# Mutational analysis of an antibody Fv designed against GroES

Target, the co-chaperonin GroES: MNIRPLGDRVVIKRVEAEETTKSGIVLPGAAKEKPQVAEVIAVGPGGLVDGKEVKMELKVGDKVLFSKYAGNEVKIEGEEVTILKQDDILAVVEG

Starting antibody Fv: VH: QVQLVQSGAEVKKPGASVKVSCKAFGYTFTDYVIHWVRQAPGQGLEWVGWINHKGDKTNYAQKFQGRVTMTRDTSISTAYMELSRLRSDDTAVYYCARDNEDSFALLIWGQGTMVTVSS VL: DIQMTQSPSSVSASVGDRVTIACRASESISKYLNWYQQRPGKAPQLLIYAASKLYSGVPSRFSGSGSGTDFTLTINSLQPEDFATYYCQQESSFPYTFGGGTKLEIK

Computed backbone of the complex, before any changes:
């Protein structure tokens, strides 16, 4: 994948629906968002974004929860990916 | 009990605009995204776009980009779709739809609004 | 955009028959595939989500299968209320796209 997100953005790829249901994660507030599981495939540098210093906490390979309606879907080299801000990530799935 | 009720049929001339309303009942309106799907007479289903929970983000199919505007008014639990510069091939039934509680499949559909574009 | 090709476009069948409807995606959509039933003059109704999961209250004679690009809807032992048009729809990415529909008619 030849993509380098800028600022506080990350690039994620949605994982399969069966893996989503096996996560077992139930977040009361996140139920409205109906979180999906994805994998982080690229991370921006962070730094000064809109007048605020942003530290990137996400790493390539992290499994994350995000809202299906967050970010922007784009096709890169035949792959469908989503570009969104780190703040739009709901959680990192540990384990 | 959960339902989406749409405004009545519209007849428009080419070049005009139409605004279809979709009022929600029986659920917390701000918990769900609203999608719009259309169906030309005798044809299949075509996704138009969605408007998010707050109404501050939309996603439109490319063929409608620049002609469609989706809005929502949370004080009256109503979503709107406005389509401008109408042409004859915009003649269709326009549906609003809400996704499922446990998935993103479109579960609750309005009854549809027929929009006819003719000279 | 992901193209959804549905076949056949129509089928004639009798009450009690078994019918299989195919849906093919132009690229892998994993299991992000839904099936809808539409009666004439009515809005679509959800039957199956995630390729194979029956929505609550849908009769067990409906089943879905497939993953990747090839999917099927099977209706066992057709009932009179099953004569309708059926659509597949991918939810892997936006824009959502639908198959062209399969009209199931009484023979």

The site on GroES comprised helical residues A31, K32 and E33, strand residues R14, Q36, N72, E73, K75 and E80, and loop residues E16, K34 and S67 through G71. Numbering is sequential along each chain shown. All structures and binding effects were computed, and none was measured experimentally.

## 1. Light-chain E27->D

Light-chain E27->D, in CDR-L1, left computed binding essentially unchanged. The glutamate had rested against GroES K75 and formed a salt bridge with it, but also lay near the like-charged GroES E80. The shorter aspartate only grazed K75, so losing an attraction and a repulsion may have balanced out. The starting design remained the running best.

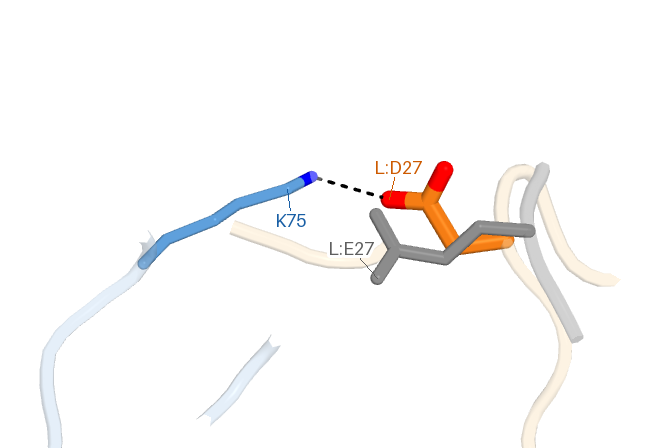
Light-chain E27->D beside GroES K75, with the old side chain in gray, the new one in orange and target residues in blue. These views use one predicted model apiece and draw its polar contacts as dashes; some don't hold up in repeat predictions, and the text doesn't count them.

## 2. Light-chain Y96->L

Light-chain Y96->L, in CDR-L3, was predicted to diminish binding sharply and was discarded. The tyrosine had lain against GroES K68, whereas the leucine variant could not be placed reliably on the target. A broad ring may support the lysine's hydrocarbon stem better than a shorter, branched side chain.

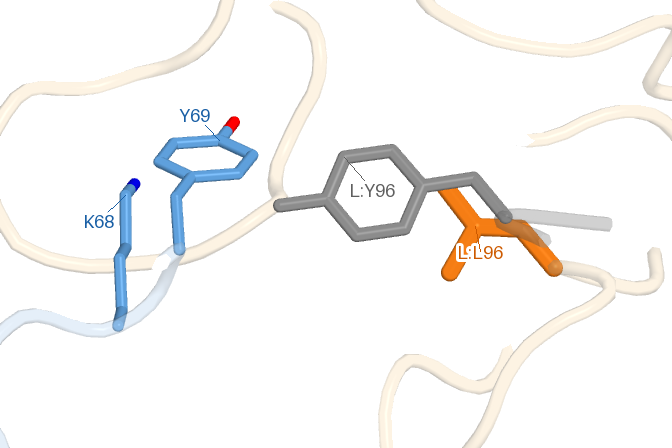
Light-chain Y96->L with GroES K68 and Y69.

## 3. Heavy-chain D99->F and light-chain E91->Y

With heavy-chain D99->F in CDR-H3 and light-chain E91->Y in CDR-L3, computed binding went down steeply, and neither was kept. D99 had formed a salt bridge with GroES K34 and a hydrogen bond with GroES Y69. E91 had paired with GroES R14, while its backbone hydrogen-bonded to GroES R14 and K68. The variant gave no dependable complex. Removing acidic partners of basic residues was a plausible cause, although the mutations were not separated.

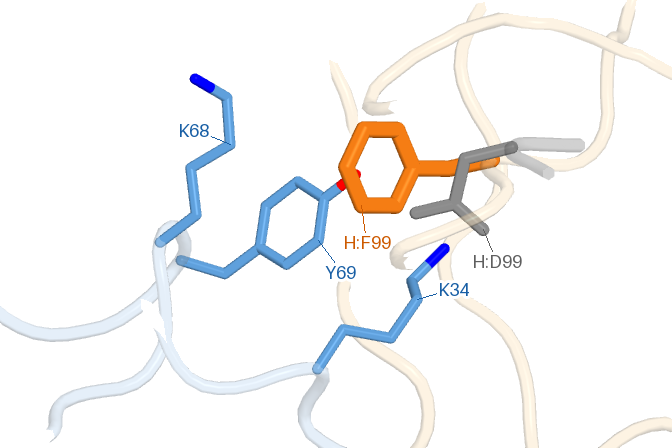
Heavy-chain D99->F, laid onto the earlier design's pose, with GroES K34, K68 and Y69.

## 4. Heavy-chain H35->M and light-chain Y96->F

Combining heavy-chain H35->M, in CDR-H1, with light-chain Y96->F was predicted to diminish binding greatly, so the running best stood. H35 had hydrogen-bonded to GroES Y69, a role methionine fills poorly. Phenylalanine retained the ring that had met GroES K68 but lacked the hydroxyl. The binding mode became uncertain, and either loss of a polar group could have been responsible.

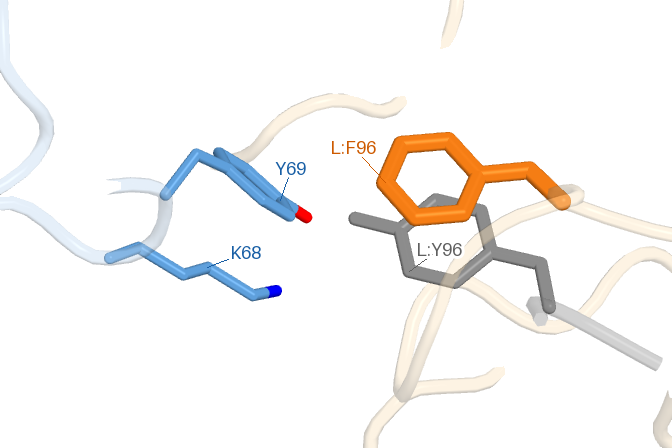
Light-chain Y96->F with GroES K68 and Y69.

## 5. Light-chain K53->Q

Light-chain K53->Q, in CDR-L2, made little difference to predicted binding and was not adopted. Neither residue touched GroES consistently, which probably explained the tolerance. Light-chain E27 no longer lay close to GroES E80, without evident benefit.

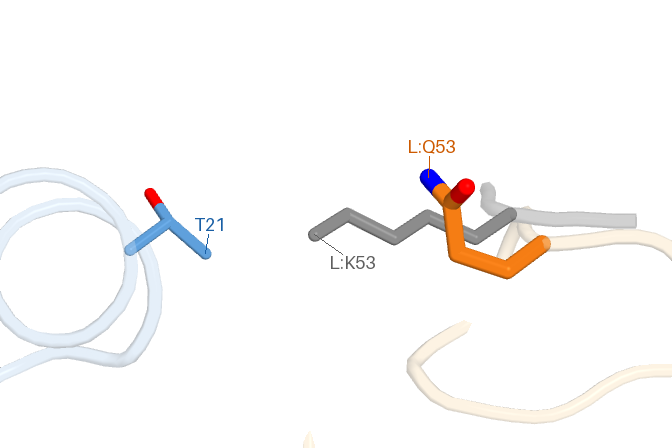
Light-chain K53->Q with GroES T21.

## 6. Heavy-chain W50->F

After heavy-chain W50->F, in CDR-H2, computed binding went up, and this variant became the running best. Both rings packed against GroES Y69. Heavy-chain K57 now leaned on Y69 as well, giving up its hydrogen bond to that residue's backbone, and heavy-chain H53 lost its bond to the backbone of GroES K32. The smaller ring may have allowed a closer fit around Y69 that outweighed these losses.

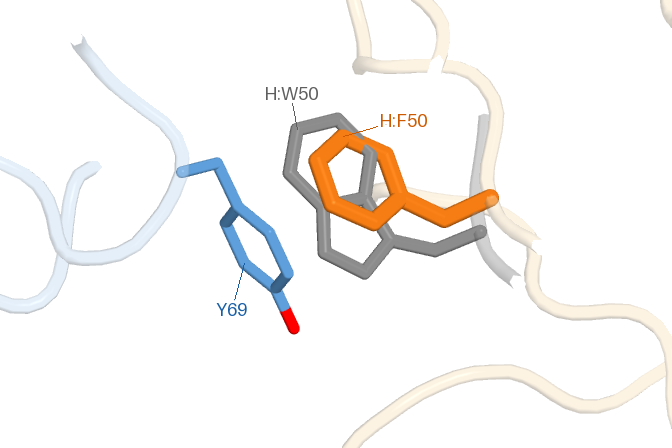
Heavy-chain W50->F with GroES Y69.

## 7. Light-chain S92->Q

Light-chain S92->Q, in CDR-L3, was predicted to diminish binding and did not replace the running best. The serine's backbone had hydrogen-bonded to GroES R14, whereas glutamine merely brushed GroES R14, K68 and E73. Light-chain Y32 also lost its packing against GroES A17, suggesting that the longer side chain shifted the light chain's seating in this setting.

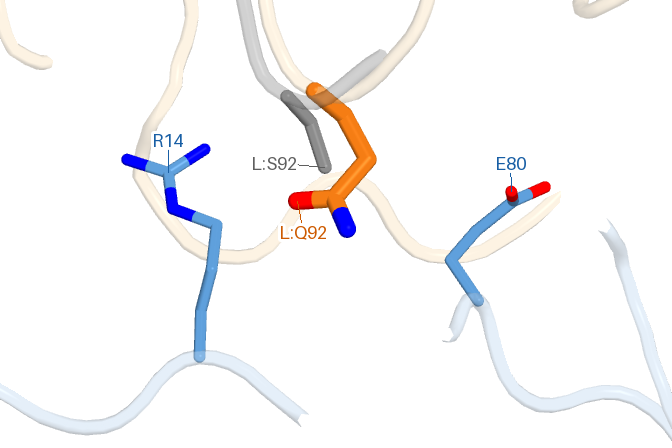
Light-chain S92->Q with GroES R14 and E80.

## 8. Heavy-chain V33->M

Heavy-chain V33->M, in CDR-H1, sent computed binding far down and was dropped. Valine had sat against GroES Y69, and no convincing bound arrangement emerged with methionine. The space beside Y69 may have been too tight for a longer side chain.

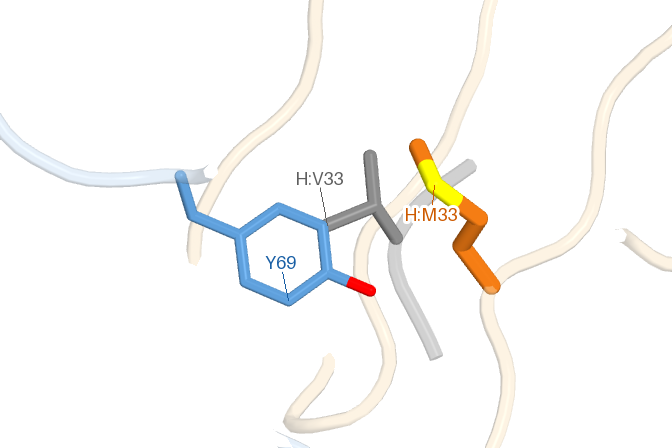
Heavy-chain V33->M with GroES Y69.

## 9. Heavy-chain D99->W

Heavy-chain D99->W was predicted to diminish binding severely and was set aside. Tryptophan could not reproduce the aspartate's salt bridge to GroES K34 and was unlikely to preserve its hydrogen bond to GroES Y69. As with the variant containing D99->F, the complex could not be modelled with confidence. Lost charge, added bulk or both probably accounted for this.

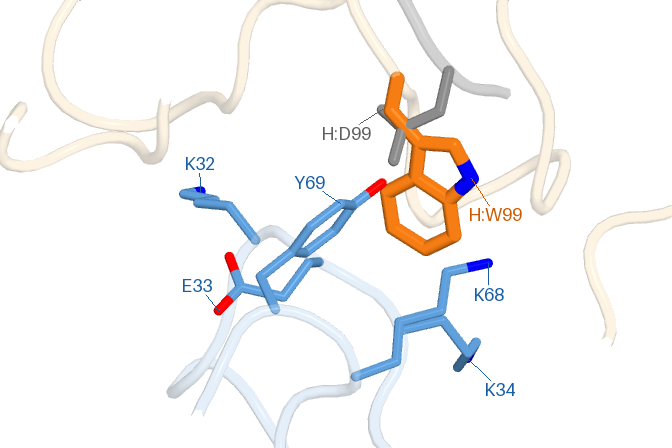
Heavy-chain D99->W with GroES K32, E33, K34, K68 and Y69.

## 10. Heavy-chain F104->Y and light-chain S92->Q

Together, heavy-chain F104->Y, in CDR-H3, and light-chain S92->Q were predicted to boost binding, and both entered the running best. Tyrosine preserved the phenylalanine's packing against GroES K34, Q36, K68 and Y69 and added hydrogen bonds to the target backbone at E33, K34 and K68. The backbone of Q92 bonded to GroES R14, as serine's had, and also to K68.

Elsewhere, heavy-chain D99 gained packing against GroES Y69 and light-chain S93 gained a hydrogen bond to GroES E80, while the backbone of heavy-chain S103 released GroES K34. Because S92->Q alone had been unfavorable, the gain probably came from the new hydroxyl or from cooperation between the mutations.

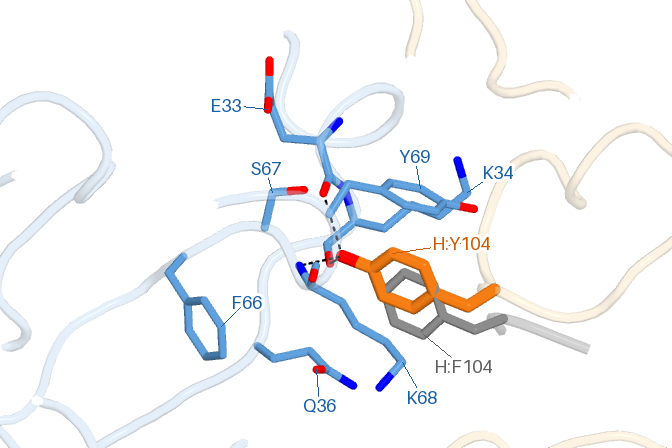
Heavy-chain F104->Y with GroES E33, K34, Q36 and F66 through Y69.

## 11. Heavy-chain Y104->F and light-chain E27->R

When the heavy-chain reversion Y104->F was paired with light-chain E27->R, computed binding went down sharply, and the pair was rejected. Phenylalanine kept the packing but lost the hydrogen bonds to the target backbone. Arginine formed a salt bridge with GroES E80 but put positive charge beside GroES K75, the glutamate's former partner.

Light-chain Q92 also lost its backbone bond to GroES K68, although backbone bonds returned from heavy-chain S103 to GroES K34 and from light-chain E91 to GroES R14. The result was consistent with a valuable Y104 hydroxyl, but the charge reversal could also have contributed.

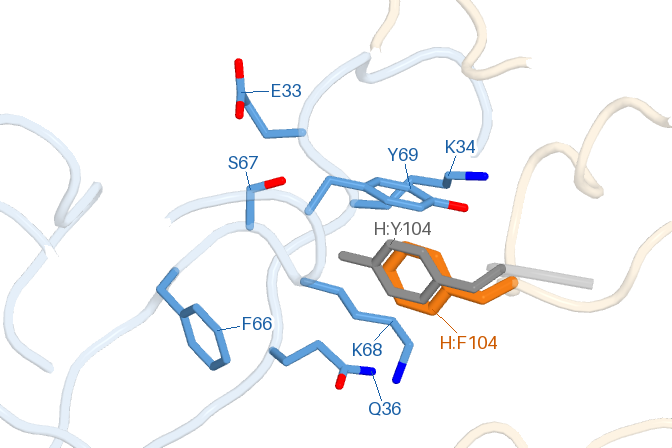
Heavy-chain Y104->F with GroES E33, K34, Q36 and F66 through Y69.

## 12. Light-chain Q92->T and Y96->N

The light-chain pair Q92->T and Y96->N was predicted to diminish binding and was not carried forward. Threonine maintained the backbone hydrogen bond to GroES R14 but not the one to GroES K68, and asparagine scarcely reached K68, where tyrosine had packed. Looser contact with this lysine, through either mutation, was a likely explanation.

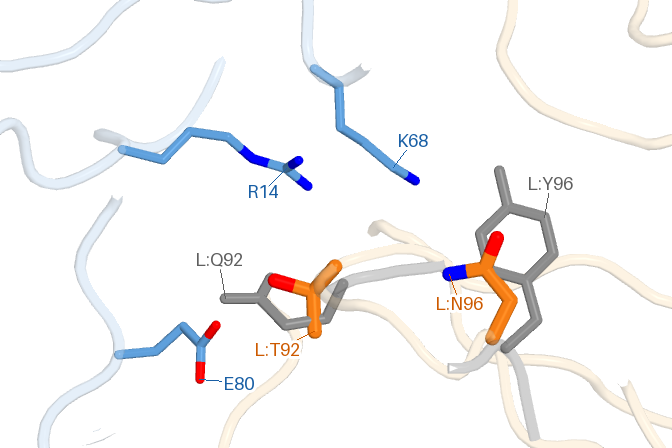
Light-chain Q92->T and Y96->N with GroES R14, K68 and E80.

## 13. Heavy-chain V33->I and F50->G

Heavy-chain V33->I with F50->G brought computed binding down steeply, leaving the running best in place. Both replaced residues had bordered GroES Y69, and the variant had no well-defined position on the target. Glycine presumably removed a wall of the Y69 pocket, while isoleucine may have crowded it; their effects could not be distinguished.

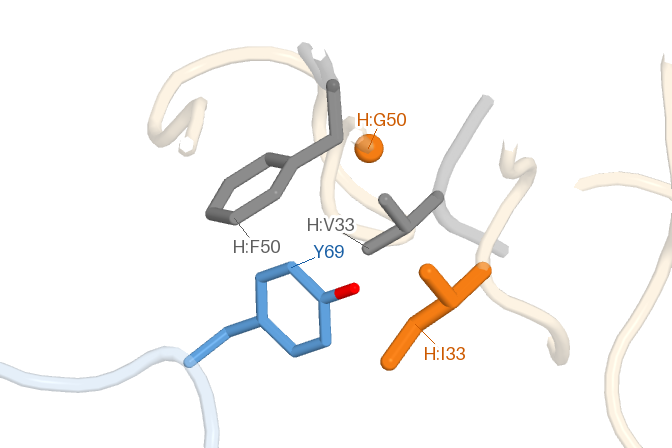
Heavy-chain V33->I and F50->G with GroES Y69.

## 14. Light-chain Y49->E and F94->W

With light-chain Y49->E in the framework and F94->W in CDR-L3, computed binding went up, and both joined the running best. Tryptophan retained the packing against GroES K68 and Y69 and the bond from its own backbone to GroES E73. It added packing against E73 and a hydrogen bond to the K68 backbone, presumably through its indole NH. Light-chain Y96 meanwhile lost its packing against K68.

Position 49 made no persistent target contact before or after. The contacts therefore pointed toward tryptophan, but neither mutation was tested alone.

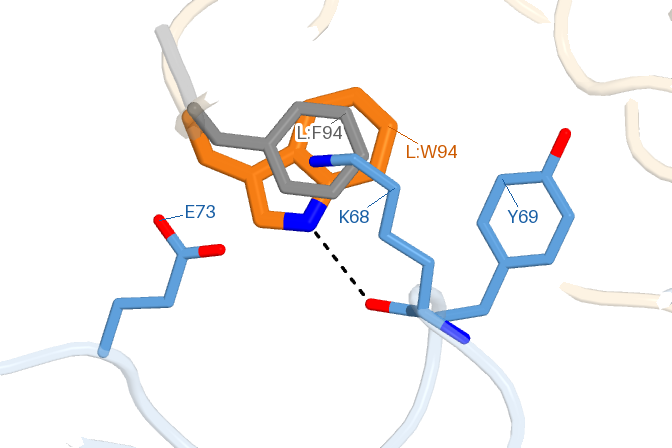
Light-chain F94->W with GroES K68, Y69 and E73.

## 15. Heavy-chain F50->S

Heavy-chain F50->S was predicted to diminish binding greatly and was not retained. Phenylalanine had pressed against GroES Y69, and the serine variant yielded no trustworthy complex. Taken with the tryptophan and glycine results, this suggested that Y69 needed a substantial nonpolar neighbor here, with phenylalanine the best fit of those tried.

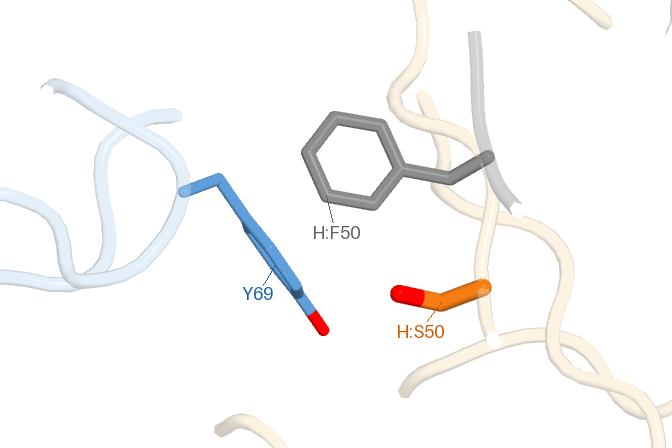
Heavy-chain F50->S with GroES Y69.

## Final design

Variant 14 was the best overall: VH: QVQLVQSGAEVKKPGASVKVSCKAFGYTFTDYVIHWVRQAPGQGLEWVGFINHKGDKTNYAQKFQGRVTMTRDTSISTAYMELSRLRSDDTAVYYCARDNEDSYALLIWGQGTMVTVSS VL: DIQMTQSPSSVSASVGDRVTIACRASESISKYLNWYQQRPGKAPQLLIEAASKLYSGVPSRFSGSGSGTDFTLTINSLQPEDFATYYCQQEQSWPYTFGGGTKLEIK

It carried heavy-chain W50->F and F104->Y and light-chain Y49->E, S92->Q and F94->W. Its predicted binding was far better than that of the starting design, and its interface was modelled with moderate confidence.

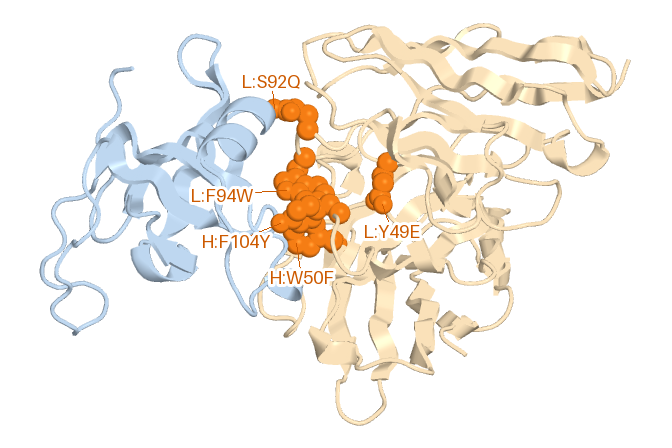
The final complex, with GroES in pale blue, the Fv in pale orange and side chains that differ from the start as orange spheres.

## What GroES wants from a binder

The predictions favored a close-fitting pocket around GroES Y69, built from heavy-chain residues: compact V33, aromatic F50 and hydrogen-bonding H35 and D99. They also favored aromatics able to donate hydrogen bonds. Heavy-chain Y104 and light-chain W94, each introduced alongside another mutation, packed against GroES K68 and Y69 while bonding to the target backbone.

Around this core, the preferred design met target lysines with acids: heavy-chain D31 at K32, heavy-chain D99 at K34 and, less critically, light-chain E27 at K75. The backbone of light-chain Q92 held GroES R14 and K68, though glutamine there was favored only in the company of heavy-chain Y104.

In the heavy chain, the predictions argued against bulky aromatics at 99, a long side chain at 33 and very small ones at 50. Every variant replacing light-chain Y96 also fared worse, although only leucine was tested alone and the tyrosine's packing against GroES K68 was absent from the final model.